# Nanobody designs against a Chromatiales DUF3240 domain-containing protein

Target: MNATRLDDIQEEENEALLTLVLPPALSDMLVDWLLEQPEVEGFISLPVNGHGGSEHSMSAAEKVAGYRKGWMVQTHMPQKAACELLGRLKQQFRGSDVHYWMMPLIVGGHLE

Starting nanobody, numbered sequentially along the chain: EVQLVESGGGLVQAGGSLRLSCVASGIDLGLSANAWYRQPPGNERDWVATILRTMTYYADSVKGRFTVSRDNAKNTLYLQMNSLEPEDTATYYCWDNKGNIWGQGTLVTVSS

Predicted starting complex, target first:
């Protein structure tokens, strides 16, 4: 089929999706911090349930429910910008229980 | 054994002040995020304030009146509560993020 179409889509191939997962007690602090960062044009956030952790890290309510509550943020930007943002995040939020990962975006866009 | 023990609660008149303490043993508060929560009678536990390294963040209802701080040498988290209102009546809990552990709580009653 059309290798050229994939190449056209990949004109933005240096973009990355940055995902952050954090405890709810830190969510407002992180969200306000992110809104101040120039690389962040926007992001989405949603409540999540973390599974597979040790029960000793869970509150009594979490042990009954079988999951740990968290807050997830997703945003995308050029990969170099994401790496620079992560460097600042690591310095500012050292000691937090914020988990992060980054994935390359094949394509991203907005339908007008 | 990991423990958090709150103290400093009591009965105080509206407009008064109290200072709560939370002494940790078996865990180093300085390597983690710490928070205060409160549970008003008959209600759910609400977030009050968080400290991570030098950053502090507060619920809107307590901004300007409460100050969270930490003394790493004493492994102790503090909550200075000024201009207390009857709506501040609650059991106050300290929380350590890394261990996901809570203290047993200290009762604060603000009389009108």
């Amino acid at each position: 089929m059309n290798a050229t179409r994939l190449d056209d889509i990949q004109e933005e191939e240096n973009e990355a999706l940055l995902t952050l997962v954090l405890p709810p007690a830190l969510s407002d602090m992180l969200v306000d911090w992110l809104l101040e960062q120039p690389e962040v044009e926007g992001f989405i956030s949603l409540p999540v349930n973390g599974h597979g952790g040790s029960e000793h890290s869970m509150s009594a309510a979490e042990k009954v429910a079988g999951y740990r509550k968290g807050w997830m943020v997703q945003t995308h930007m050029p990969q170099k910008a994401a790496c620079e943002l992560l460097g600042r995040l690591k310095q500012q939020f050292r000691g937090s229980d914020v988990h992060y990962w980054m994935m390359p975006l094949i394509v991203g866009g907005h339908l007008e | 054994e990991v423990q958090l023990v709150e103290s400093g609660g009591g009965l105080v008149q509206a407009g008064g002040s109290l200072r709560l303490s939370c002494v940790a043993s078996g865990i180093d508060l300085g390597l983690s995020a710490n928070a205060w929560y409160r549970q008003p009678p008959g209600n759910e536990r609400d977030w009050v304030a968080t400290i991570l390294r030098t950053m502090t963040y507060y619920a809107d209802s307590v901004k300007g009146r409460f100050t969270v701080s930490r003394d790493n040498a004493k492994n102790t988290l503090y909550l200075q509560m000024n201009s207390l209102e009857p709506e501040d009546t609650a059991t106050y809990y300290c929380w350590d993020n890394k261990g996901n552990i809570w203290g047993q709580g200290t009762l604060v009653t603000v009389s009108s």

All structures and binding effects described here were predicted by computation, not measured.

## The CDRs and the target's Gly95 loop

The first design combined L31Y in CDR1 with L52D in CDR2, and predicted affinity decreased. In the starting nanobody, Leu31 only grazed the target's Gly95, while Leu52 lay against its Met29, Phe93, Gly95 and Ser96. The variant could not be placed reliably on the target, so its contacts were unknown. A carboxylate probably suited the greasy Met29 and Phe93 surface poorly, although Tyr31 may also have contributed. The starting sequence remained the parent.

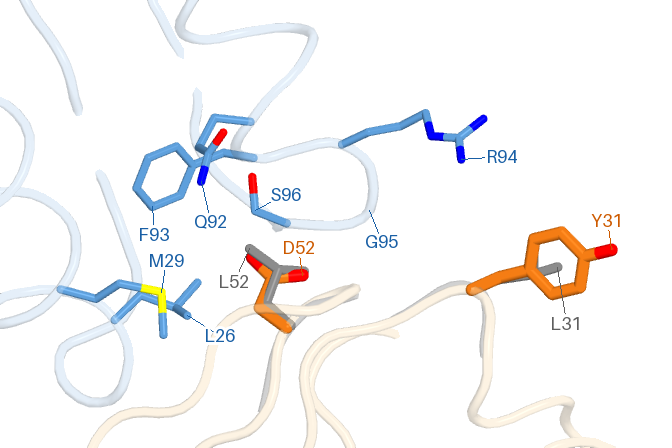
L52D and L31Y laid onto the parent's pose near target Met29, Phe93 and Gly95, with old side chains gray, new ones orange and target residues blue. The close-ups each come from a single predicted structure, whose polar contacts are dashed; the description keeps to bonds found in a majority of the models.

N97S, in CDR3, brought a large increase in predicted affinity. Asn97 had hydrogen-bonded to the target's Arg68 and rested against its Asp97, whereas Ser97 hydrogen-bonded to the backbone of target Gly95. A few contacts made by binder Leu52, Arg53 and Asn100 disappeared, so the gain seemed to reflect a better fit of the small hydroxyl side chain against the loop. This design became the parent.

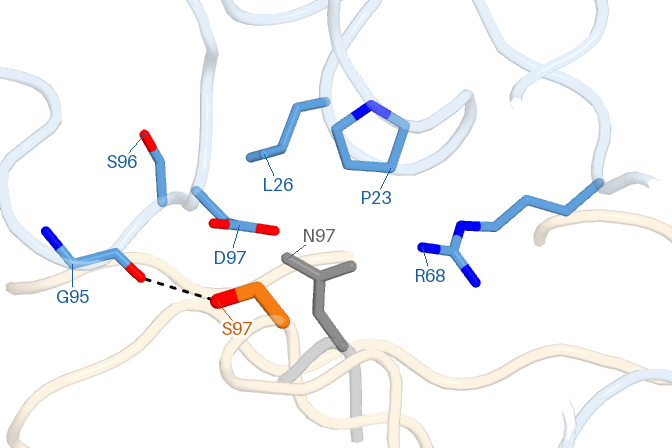
N97S with target Arg68, Gly95, Ser96 and Asp97.

The CDR2 pair R53H and T54E was expected to help. Arg53 had held a positive charge close to the target's Arg94. The largely neutral His53 instead lay against that arginine and hydrogen-bonded to its backbone, while binder position 54 made no lasting contact as either residue. Relief of repulsion was a plausible explanation, though the replacements were not tested separately. Both were carried forward.

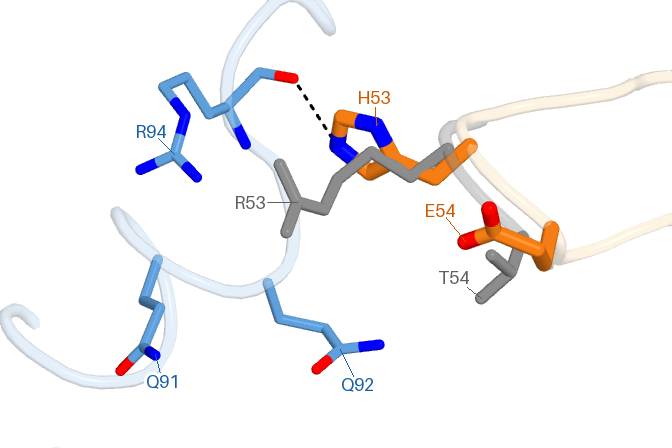
R53H and T54E near target Gln91, Gln92 and Arg94.

With A33G in CDR1 and S97Y in CDR3, predicted affinity fell sharply. The parent's Ala33 touched target Leu26, and both its backbone and Ser97 hydrogen-bonded to the backbone of target Gly95. No dependable model of the new complex emerged. Tyrosine may have been too bulky for the serine's site, and glycine removed a methyl group while making the backbone more flexible. Neither was kept.

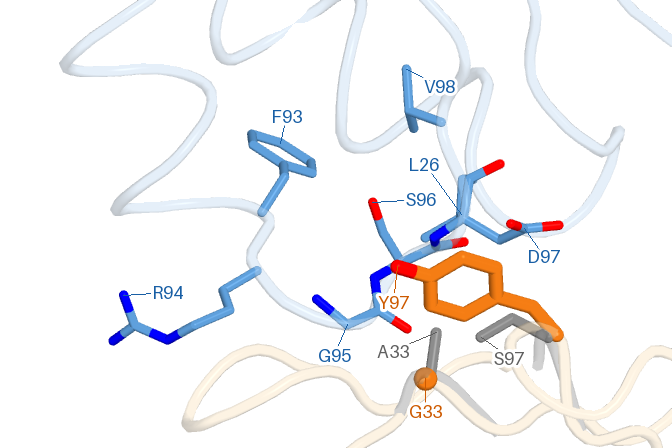
S97Y and A33G laid onto the parent's pose near target Leu26, Gly95, Ser96 and Asp97.

## The CDR1 and CDR2 rim

Predicted affinity increased with L31E and T56I. Leu31 had skimmed target Gly95, and Glu31 skimmed both Gly95 and Arg94. Ile56 just reached target Met29, where Thr56 had made no regular contact. Elsewhere, binder Met55 gained contact with target Phe93, and binder Ala33 lost its backbone hydrogen bond. An acid near arginine and a nonpolar group near methionine were both reasonable matches, but such faint contacts did not settle the cause. This became the new parent.

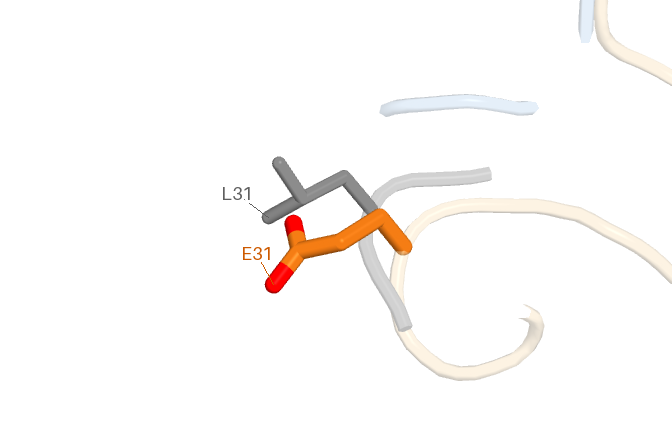
L31E, with no target residue close enough to be drawn.

S32T together with I56V left predicted affinity essentially unchanged. Binder position 32 still brushed target Gly95 and position 56 still brushed target Met29, while binder Thr50 gained contact with target Ala25. Adding or removing one carbon apparently mattered little at these marginal sites, and the parent was retained.

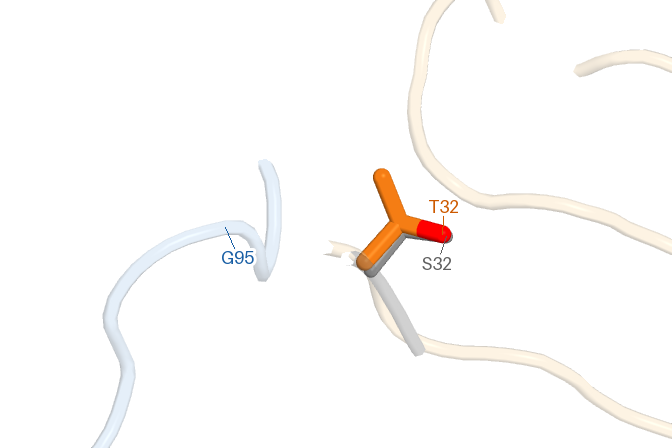
S32T beside target Gly95.

## CDR3, CDR2 and the target's charged residues

The CDR3 replacements K98M and N100R were expected to make little difference. Met98 settled against target Gly95 and Asp97, where Lys98 had only grazed Gly95. Asn100 had hydrogen-bonded to the target's Glu62 and Ser57 backbone and touched its Arg68. Arg100 kept a backbone bond to Ser57 and added a salt bridge to target Asp97 and a hydrogen bond to target His99, but it lost Glu62 and brought positive charge near Arg68. Gains and losses may have cancelled, and the pair was not adopted.

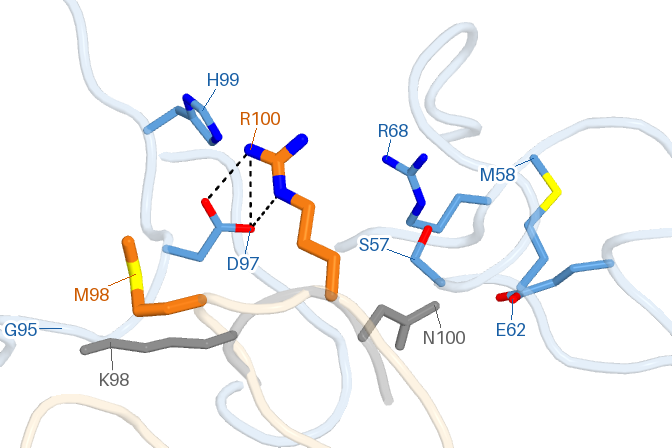
N100R and K98M among target Ser57, Glu62, Arg68, Gly95, Asp97 and His99.

A design carrying G30S in CDR1 and Y57K in CDR2 raised predicted affinity. Binder position 30 stayed clear of the target. Tyr57 had lain across the target helix at Asp28, Met29 and Asp32, hydrogen-bonding to the last. Lys57 kept contact with Met29 and Asp32 and formed a salt bridge with Asp32. A carbon chain ending in a positive charge plausibly suited this greasy and acidic patch, though an effect of Ser30 could not be excluded. Both replacements entered the parent.

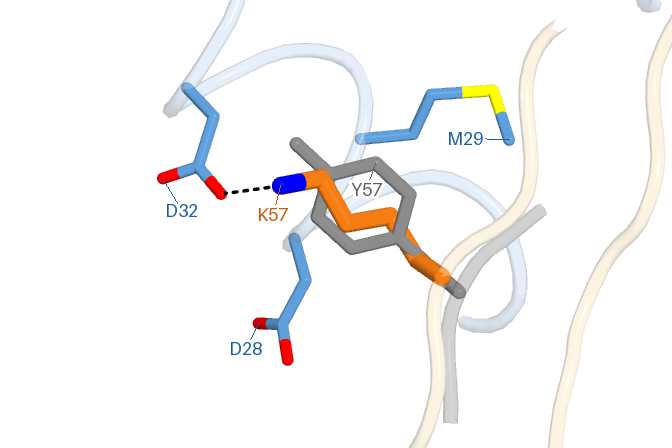
Y57K against target Asp28, Met29 and Asp32.

T50E in CDR2, paired with N100Q in CDR3, was expected to hurt considerably. Thr50 had touched target Met29 and hydrogen-bonded to the backbone of target Ala25. Glu50 lost that bond and placed its charge against the nonpolar Leu26 and Met29. The longer Gln100 gave up the target's Ser57 and Glu62 for hydrogen bonds to its Arg68 and Asp97. Either change could have been costly, and the parent stood.

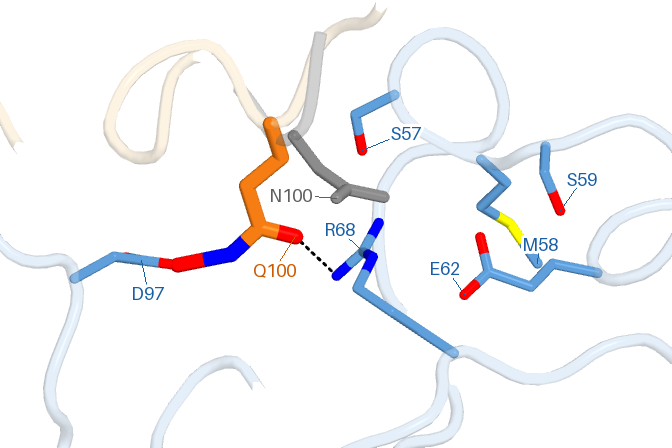
N100Q near target Ser57, Glu62, Arg68 and Asp97.

On its own, T50D lowered predicted affinity. Asp50 touched target Leu26 but lost the threonine's bond to Ala25 and its contact with Met29. Like glutamate, aspartate normally cannot donate a side-chain hydrogen bond and is costly to shield from water, which suggested that this site preferred a neutral hydroxyl. Thr50 was kept.

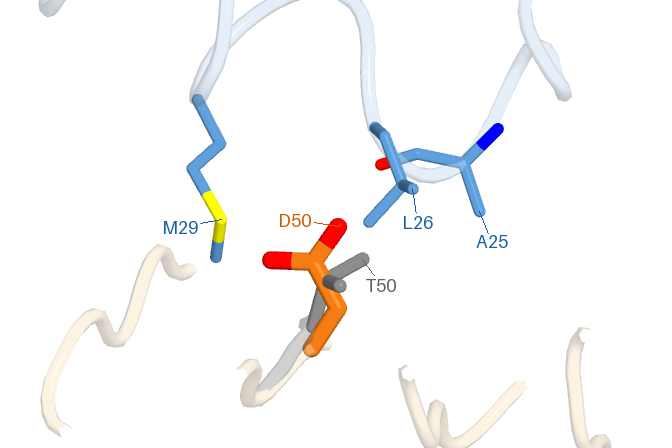
T50D beside target Ala25, Leu26 and Met29.

## Peripheral loops and the target's Met29 and Phe93 surface

Predicted affinity decreased with S32P in CDR1 and G99N in CDR3. Pro32 grazed target Gly95 as serine had, and Asn99 lost the glycine's faint contacts with target His56 and Ser57. These small differences did not explain the result. Both replacements restricted backbone freedom and may have altered the loops. The design was set aside.

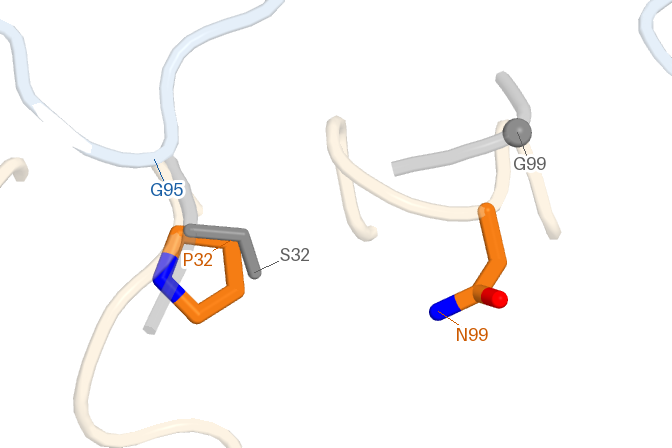
G99N and S32P, with target Gly95.

The single replacement L52F was expected to hurt. Phe52 kept the leucine's contacts with target Met29 and Phe93 and also reached Ser96, and a salt bridge appeared between binder Glu44 and target Lys69. The contacts therefore gave no clear reason for the loss, though a rigid ring may have fitted less well than leucine's branched chain. Leu52 stayed.

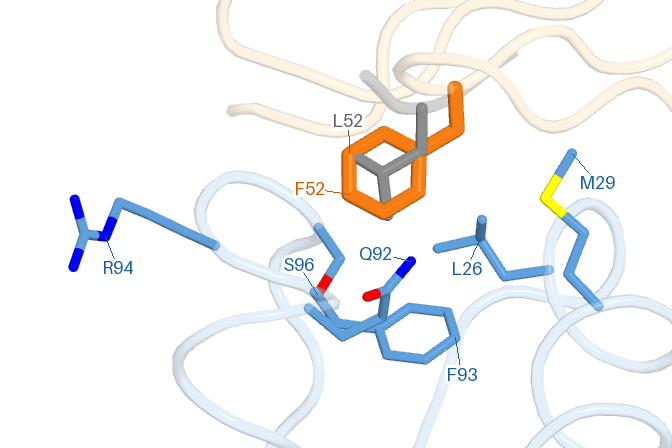
L52F among target Met29, Phe93 and Ser96.

K57I caused a steep drop in predicted affinity. Ile57 touched target Asp28 and Met29 but had no contact with Asp32, the lysine's salt-bridge partner. Tyrosine and lysine had both offered Asp32 a polar group, so this isolated change suggested that engaging the acid mattered and that nonpolar contact was no substitute. The parent kept Lys57.

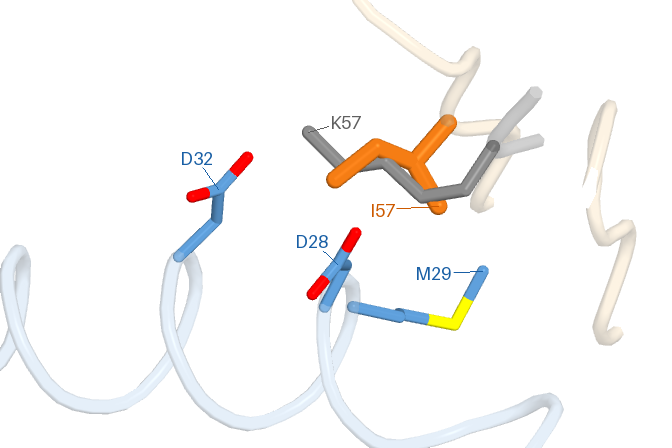
K57I against target Asp28, Met29 and Asp32.

Combining S32R with L52Q was expected to hurt badly. Arg32 hydrogen-bonded to the backbone of target Gly95, which serine had only brushed. Gln52 stayed against target Met29 and Phe93 and added bonds to the backbone of Gln92 and Arg94. The new bonds may not have repaid the cost of putting an amide in leucine's greasy site, or of adding positive charge near a loop bearing arginine. Neither replacement was retained.

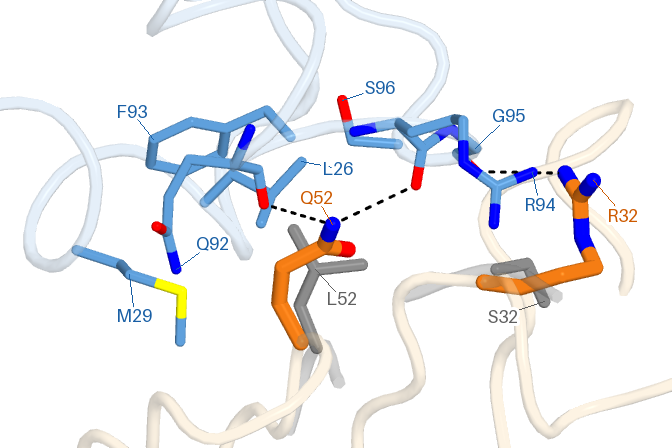
L52Q and S32R near target Met29, Gln92, Phe93, Arg94 and Gly95.

## CDR3 at the target's Ser57 loop and CDR2 at Phe93

Predicted affinity held about level with I101L in CDR3. Ile101 had only skimmed target His56, and Leu101 made no consistent contact, as might be expected of a position contributing little to the interface. The parent was unchanged.

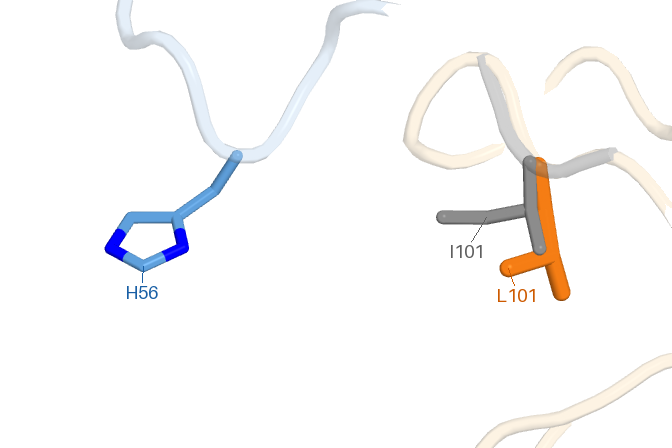
I101L near target His56.

L52Y with N100G produced a large decrease in predicted affinity. Tyr52 kept leucine's contacts with target Met29 and Phe93 and hydrogen-bonded to the backbone of Gln92, Phe93 and Arg94, but binder His53 lost its own bond to Arg94. Gly100 gave up the asparagine's bonds to target Ser57 and Glu62 and only brushed His56 and Ser57. A crowded CDR2 and a loosened CDR3 could each have contributed, and the design was dropped.

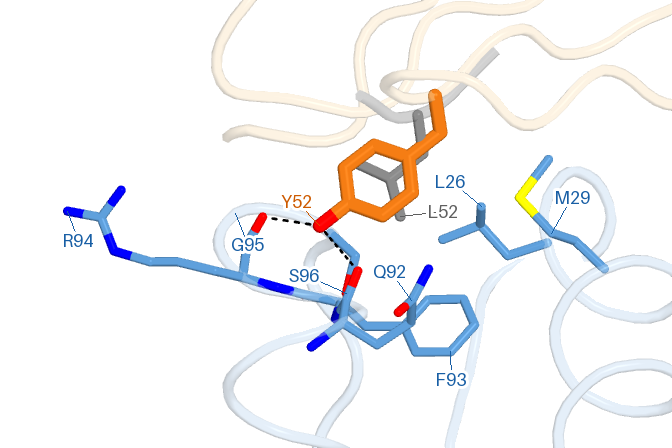
L52Y among target Met29, Gln92, Phe93 and Arg94.

For S32N in CDR1 with M55F in CDR2, predicted affinity went down. Asn32 grazed target Gly95 much as serine had. Phe55 kept the methionine's contacts with target Met29, Gln92 and Phe93 and added Trp33, while binder Ala33 regained its backbone bond to Gly95. The contacts did not account for the decrease, although flexible methionine may have adapted better to the surface. The parent was kept.

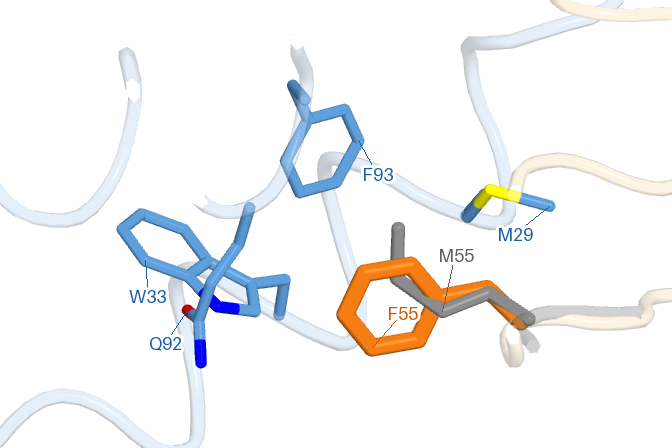
M55F against target Met29, Trp33, Gln92 and Phe93.

## The interface as a whole

The best design overall carried G30S, L31E, R53H, T54E, T56I, Y57K and N97S. Its predicted affinity was far above that of the starting nanobody, and its interface was modelled with confidence.

Final sequence: EVQLVESGGGLVQAGGSLRLSCVASGIDLSESANAWYRQPPGNERDWVATILHEMIKYADSVKGRFTVSRDNAKNTLYLQMNSLEPEDTATYYCWDSKGNIWGQGTLVTVSS

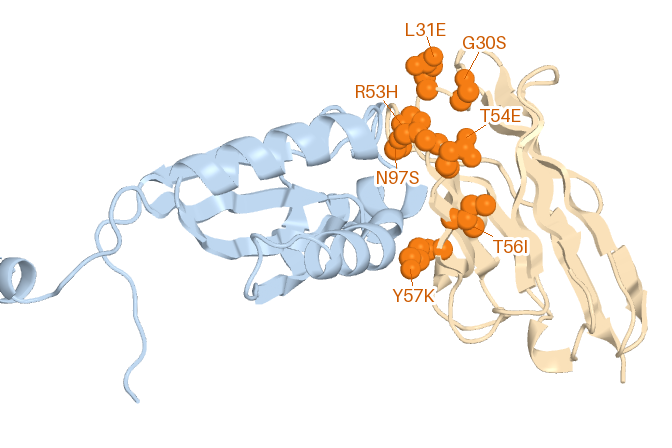
The final complex, with the target pale blue, the binder pale orange and side chains that differ from the start as orange spheres.

The predictions favored a binder that covered the target's helix from Ala25 to Asp32 and the neighbouring Phe93 with mostly nonpolar side chains. Binder Ala33, Tyr37, Trp47 and Trp95 enclosed the helix's start, and Leu52 and Met55 spanned Met29 and Phe93. Along the helix, the preferred residues were a neutral hydroxyl at binder position 50, bonding to the Ala25 backbone, and lysine at 57, pairing with Asp32.

At the target's loops, the predictions favored serine at binder position 97 for the Gly95 backbone and histidine at 53 for the Arg94 backbone. Asn100 linked target Ser57 and Glu62. Arginine, which kept hold of Ser57, was tolerated there alongside K98M, whereas glutamine and glycine appeared only in much poorer designs. Conservative changes at binder positions 32, 56 and 101 made little difference.

The predictions disfavored acids at binder position 50, aromatic or polar replacements for Leu52, and a purely nonpolar residue at 57. Evidence from paired replacements also argued, less firmly, against bulk at 97 and positive charge beside target Arg94. Extra contacts alone did not reliably raise predicted affinity.